Mutating a minibinder against a Marinomonas DUF2059 domain-containing protein

Target, the DUF2059 domain-containing protein: MKKRILMTALWIGLSSSAIYAQEDAPSPTVNELMSVMRMQDSMSSGFDAMLPMIDALSDQWQLTPEQEHTLKGIYRDWFKNDFDQESLINKISLEYDKVFTEAEMQKMIAFYETPTGQKVLDSLPHLTQLGAQLGMQEGQKKQHLLEEKIRVFYEENVESQP

Starting binder: SFALLVIEIVNSANFALWLVRVEIRVFRKLIERIRRRGGGSPRARRRIRRLQRLIERLERRAEEIIEDAFDEIASLA

Predicted complex (target, then binder):
Amino acid sequence: MKKRILMTALWIGLSSSAIYAQEDAPSPTVNELMSVMRMQDSMSSGFDAMLPMIDALSDQWQLTPEQEHTLKGIYRDWFKNDFDQESLINKISLEYDKVFTEAEMQKMIAFYETPTGQKVLDSLPHLTQLGAQLGMQEGQKKQHLLEEKIRVFYEENVESQP
Amino acid sequence: SFALLVIEIVNSANFALWLVRVEIRVFRKLIERIRRRGGGSPRARRRIRRLQRLIERLERRAEEIIEDAFDEIASLA
């Protein structure tokens, strides 16, 4: 809130500086789009997305369940207190301004405001994780075929070379 | 959303880790095959040592994949 007041005062008092600063500031339209898309996730949603990678680290380090719990606490605290989500959203907003016109973003806002658009926003993180899990399951199901091809490649192309 | 970006980084890293683990598994099975077929010869021992060094490199690569994923997530800020 206080930052918005200061930015407004700079804009009014420094017209040429406002033009220069405007190139570095997200447009009002992209700010509305980010709000409708709910880009500022709760900290638990962002932390939950890291869990499979923390599990991979725990396996690599062969941690006990208690040690893994402690490690998750360290990453949860870092994400809550140290990771700057506002800065990230600002950087994403500037990229959207480069990619999309105002008219295109208005169409996106209108879509996301529909019940279907809201369902997409609610469902996309889960569907993306599920898609990766299903792809991994299919890969694991066919892993023996890949292993055989890798073995043959190694024996014919790597091991045969001194 | 931020969560979606993290999900994509994690998914890419997990797929790379799976590939590394597949390679390690292939090399471990080759070592066991050589040992079962009379792995005491100098040639067999050289083949095993080469495979063991490859496994060690792949294990370090797995650690690097994990570290790079956390660095990518941190670089989002």

All structures and mutation effects here are inferred from computational predictions, not measured.

1. What happens when the starting binder, the first reference, changes E to D at position 63 and E to Q at position 67? Result: Predicted binding is improved. On the binder's second helix, the shorter D63 turns a marginal contact with target Q60 into a hydrogen bond, while Q67 grazes target W61. Either could contribute. This variant becomes the reference.

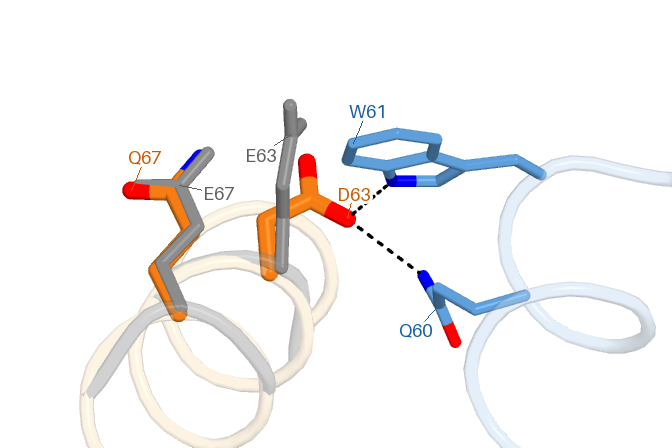
E to D at position 63 and E to Q at position 67, with old side chains gray, new ones orange, and target Q60 and W61 blue. Only one of the repeated predictions is pictured each time, with dashes for its possible hydrogen bonds; the discussion ignores those that don't recur across predictions.

2. What about E to N at position 8 and S to G at position 75? Result: Predicted binding is essentially unchanged, so the reference stays. Position 8 only brushes target T128, and 75 has no stable partner, before or after.

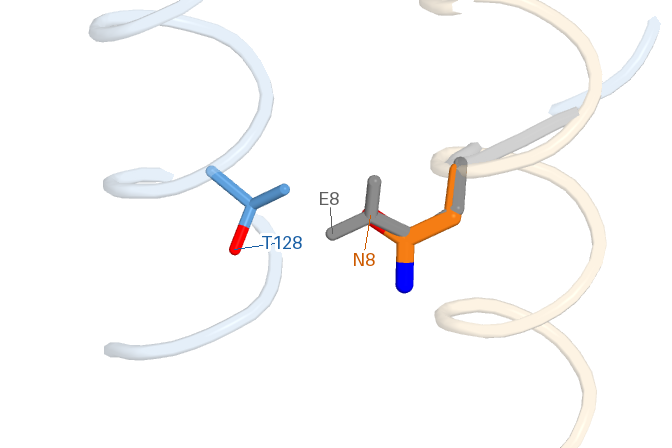
E to N at position 8, beside target T128.

3. How do N to S at position 11 and E to K at position 72 fare? Result: Predicted binding holds about level. The smaller serine loosens contact with target A132, and lysine leaves target I5, suggesting neither contact is essential.

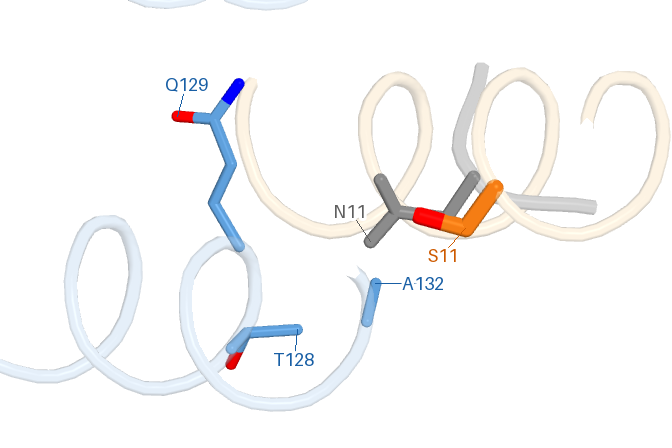
N to S at position 11, with target T128, Q129 and A132.

4. What follows W to Y at position 18 and F to V at position 70? Result: The pair is predicted to impair binding. Tyrosine still hydrogen-bonds to target Q143 but loses L146. Binder F70 lies against target M50, M53, I54, L57 and Y75, whereas valine reaches only Y75, probably leaving this hydrophobic patch underfilled.

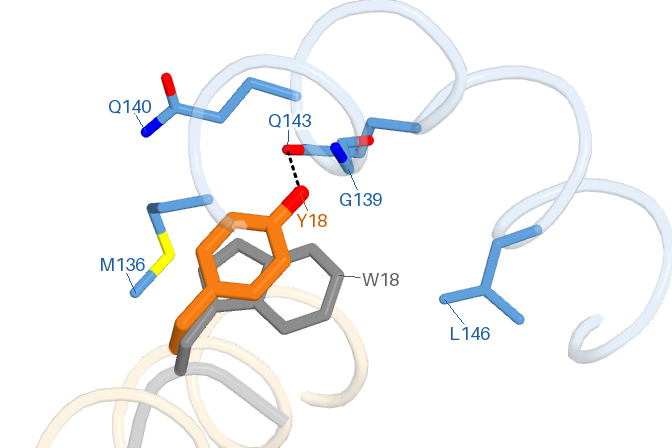
W to Y at position 18, with target M136, Q143 and L146.

5. What about W to S at position 18 and V to R at position 26? Result: Predicted binding is reduced. Serine trades tryptophan's broad packing for a hydrogen bond to target Q140, and arginine loses valine's contacts with target E147, I150 and R151. The binder shifts, plausibly for lack of nonpolar support.

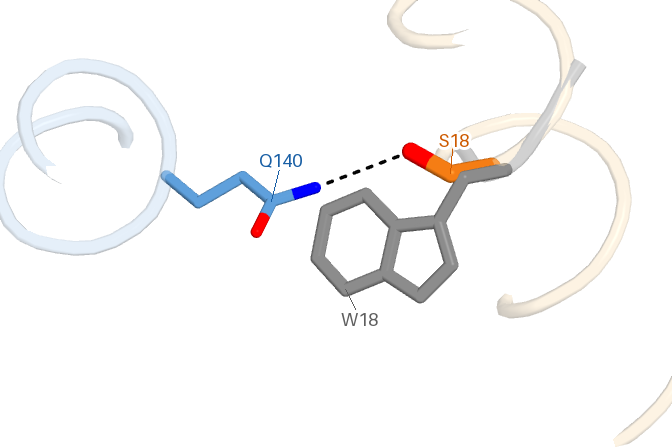
W to S at position 18 near target Q140, with the old binder overlaid on the new pose.

6. What comes of N to L at position 14 and L to K at position 30? Result: These mutations are predicted to improve binding. Binder L14 rests on target M53, which asparagine only skimmed. K30 keeps contact with target Y154 and adds salt bridges to E155 and E159. Both seem better matched to their surroundings, and this variant becomes the reference.

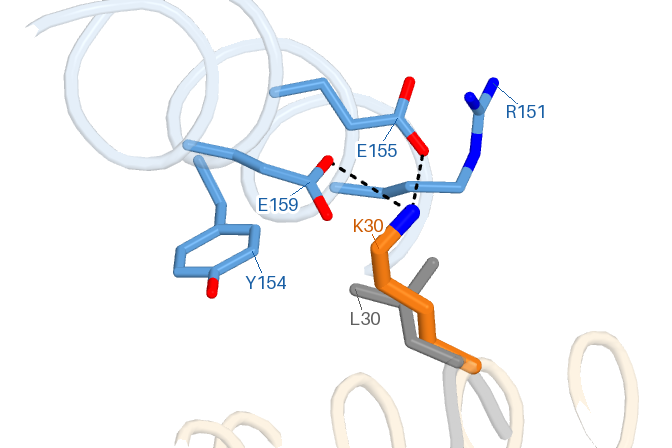
L to K at position 30, with target R151, Y154, E155 and E159.

7. How do F to S at position 2 and L to W at position 14 fare? Result: Predicted binding is greatly reduced. Binder F2 sits among target M43, G46, F79, F83 and L88, while serine meets only I92. The bulkier W14 still reaches target M53, but the binder moves. Losing the aromatic anchor is a plausible cause.

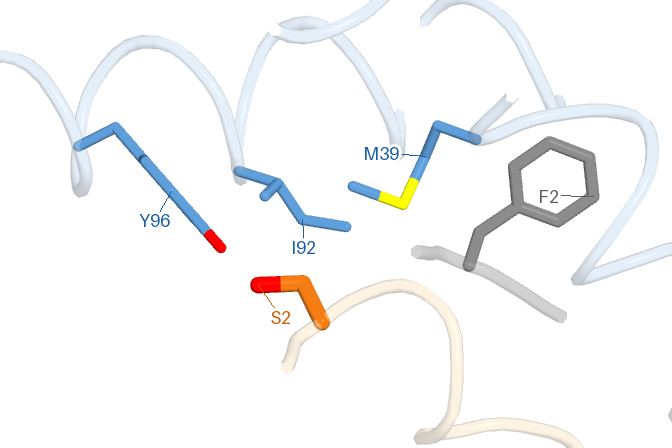
F to S at position 2 near target M39, I92 and Y96, with the old binder overlaid on the new pose.

8. What about F to N at position 2 and D to H at position 63? Result: This variant is predicted to impair binding. Asparagine exchanges the hydrophobic cluster for a hydrogen bond to target Q85, again suggesting that F2 matters. However, histidine also loses hydrogen bonds to target Q60 and W61.

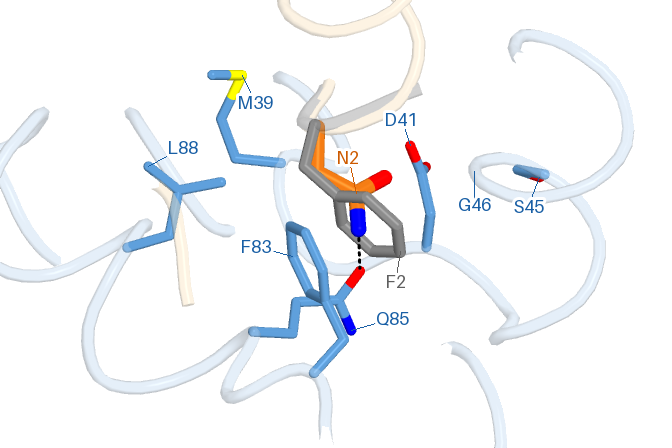
F to N at position 2, with target F83, Q85 and L88.

9. What follows V to F at position 6 and F to W at position 70? Result: Predicted binding is about the same. Binder F6 takes over target G46 and F83 from binder F2, and W70 keeps its predecessor's partners except target L57. The extra bulk seems mostly to redistribute packing.

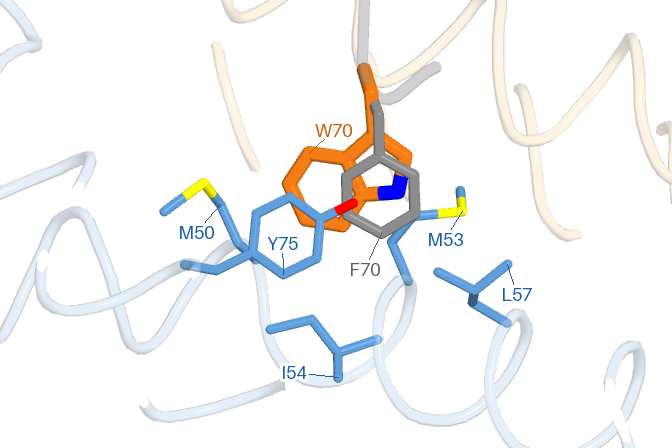
F to W at position 70, with target M50, M53, I54, L57 and Y75.

10. What happens with R to A at position 25 and F to Q at position 27? Result: Predicted binding is sharply reduced. In the reference, R25 forms a salt bridge with target E147, and F27 lies against target Y154. The variant cannot be placed reliably, so its contacts are unknown, and either loss could matter.

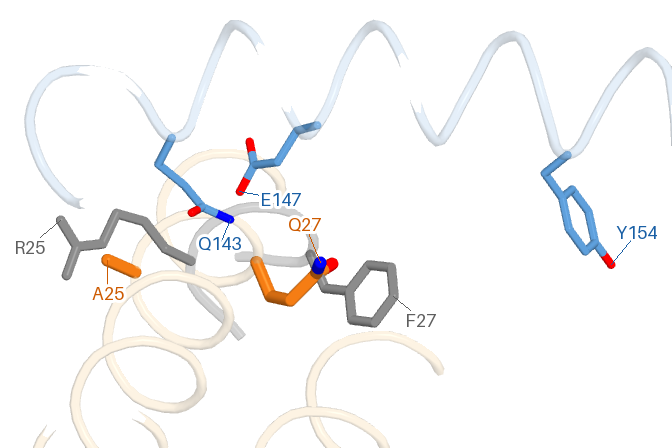
R to A at position 25 and F to Q at position 27, with target Q143, E147 and Y154.

11. What about S to N at position 1 and K to L at position 30? Result: Together they are predicted to impair binding. Binder N1 gains a hydrogen bond to target S42. Leucine retains target Y154 but cannot form salt bridges with E155 and E159, which probably explains the cost.

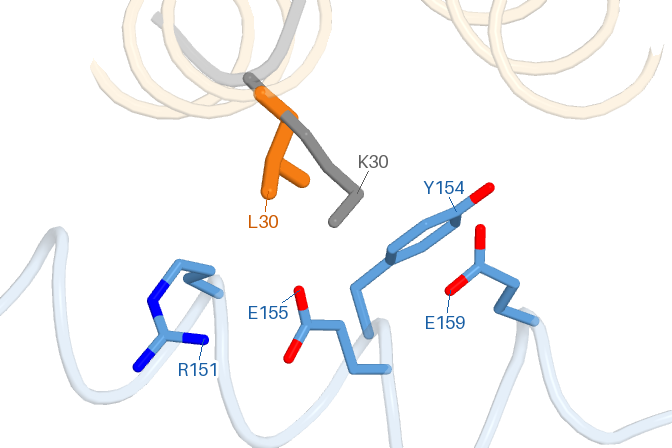
K to L at position 30, with target R151, Y154, E155 and E159.

12. What comes of I to K at position 7 and E to N at position 59? Result: Predicted binding is improved. Lysine keeps target A49 but loses T128 and Q129, while asparagine preserves a hydrogen bond to target Q60. These contacts do not explain the gain. The variant becomes the reference.

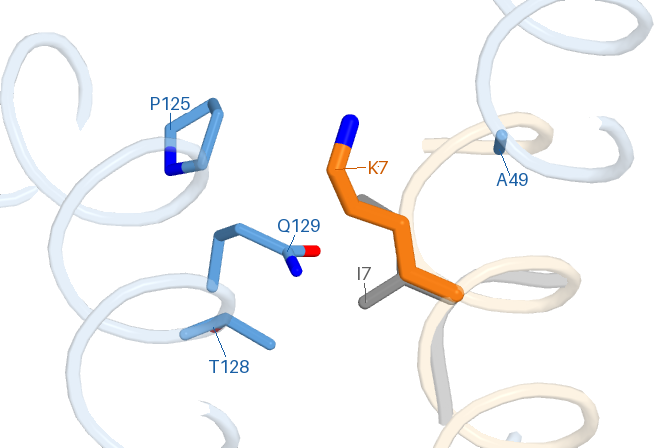
I to K at position 7, with target A49, T128 and Q129.

13. How do A to E at position 69 and L to F at position 76 fare? Result: They are predicted to impair binding. Binder F76 retains target F83 and L88, and E69 adds a salt bridge to target R4. No clear cause emerges, though charge beside the target's nonpolar M53 may be costly.

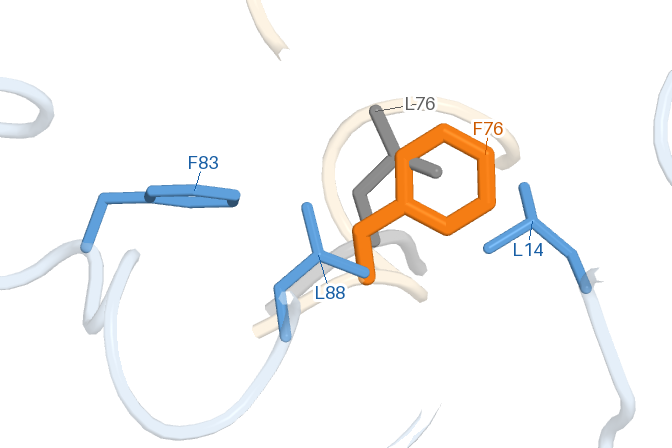
L to F at position 76, with target L14, F83 and L88.

14. What follows V to K at position 26 and D to Y at position 63? Result: Predicted binding is greatly reduced. Lysine loses valine's packing and merely grazes target E147. Tyrosine replaces hydrogen bonds with packing against target L57 and W61. As in variant 5, a long, charged residue may fit position 26 poorly.

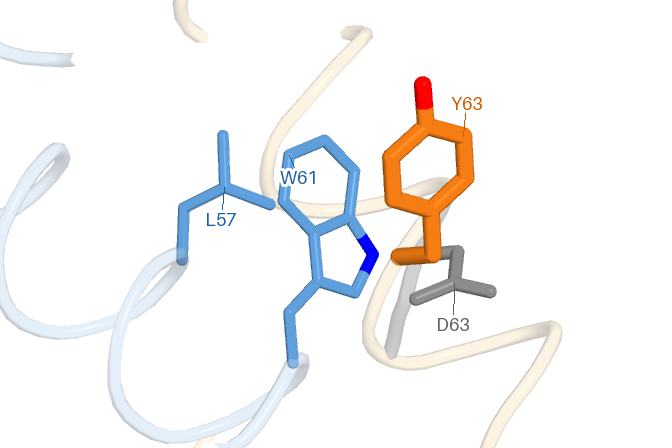
D to Y at position 63 near target L57 and W61, with the old binder overlaid on the new pose.

15. What about D to G at position 63 and Q to E at position 67? Result: Predicted binding is practically unchanged. Glycine gives up the hydrogen bonds to target Q60 and W61, and E67 has no lasting contact. Those bonds appear dispensable here, which cautions against using them to explain variants 1, 8 and 14.

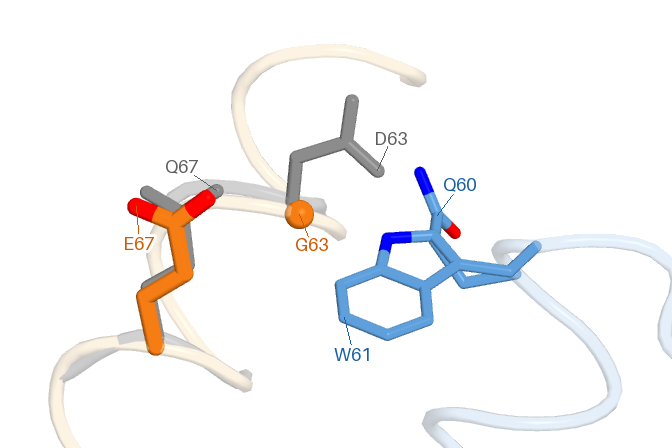
D to G at position 63 and Q to E at position 67, with target Q60 and W61.

16. What happens with L to T at position 5 and K to L at position 30? Result: Predicted binding is reduced. Threonine loses only faint contacts with target L88 and I92, while leucine again removes the salt bridges to target E155 and E159. Together with variant 11, this points to binder K30 without isolating it.

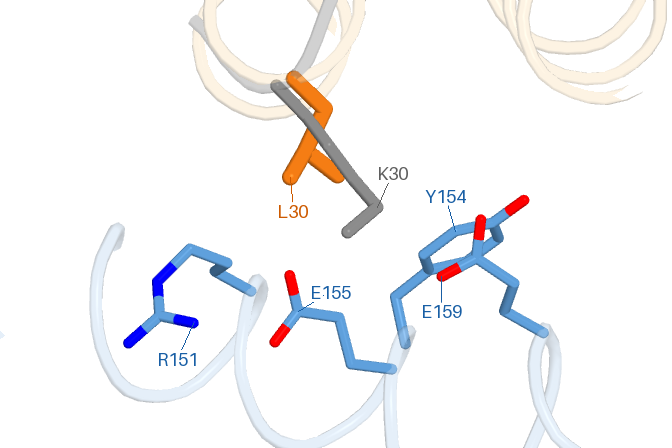
K to L at position 30, beside target Y154, E155 and E159.

17. How do F to M at position 15 and V to K at position 22 fare? Result: The pair is predicted to impair binding severely. Methionine settles against target M136. Lysine leaves valine's site on target Q143 and L146 to pair with E147, and the binder shifts. The new salt bridge apparently cannot replace that packing.

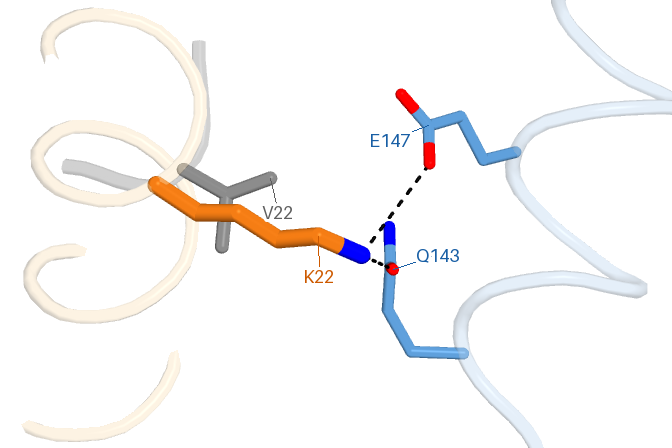
V to K at position 22 near target Q143 and E147, with the old binder overlaid on the new pose.

18. What about V to M at position 10 and A to L at position 74? Result: Predicted binding is strongly reduced. Methionine trades target P52 for M50 while keeping M53, and leucine meets target W78 as alanine did. The contacts reveal little, although both residues are larger and may crowd the interface.

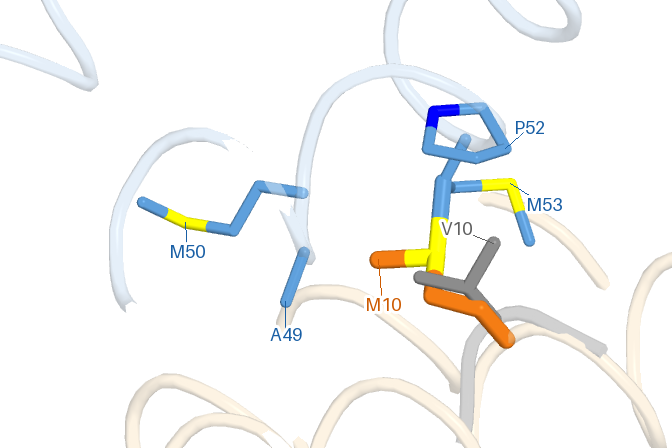
V to M at position 10, with target A49, M50, P52 and M53.

The best design is variant 12, whose confidently modelled interface is predicted to bind far better than the start. It carries the mutations of variants 1, 6 and 12, giving binder K7, L14, K30, N59, D63 and Q67.

Final binder: SFALLVKEIVNSALFALWLVRVEIRVFRKKIERIRRRGGGSPRARRRIRRLQRLIERLNRRADEIIQDAFDEIASLA

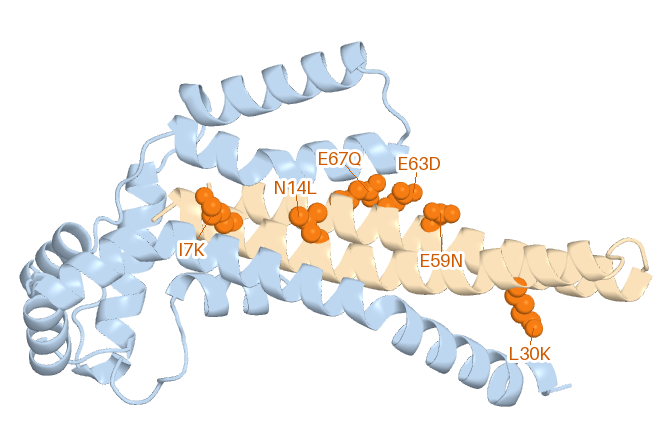
The final complex, with the target pale blue, the binder pale orange and side chains that differ from the start as orange spheres.

What does this target want from a binder? The predictions favor large aromatic anchors: F2 against target F79, F83 and L88, W18 against target M136 and Q143, and F or W at position 70 against target M50, M53 and Y75. Along the target helix from Q143 to E159, they favor the binder's compact, nonpolar V22 and V26, with F27 against target Y154. Positive charges flank this packing, binder R25 facing target E147 and binder K30 facing target E155 and E159.

Because mutations come in pairs, each preference is an inference. The predictions argue against small or polar replacements for the aromatic anchors, long charged residues at binder positions 22 and 26, and removing the charge at 25 or 30. More tentatively, they favor keeping positions 10 and 74 small, 63 nonaromatic and 69 uncharged.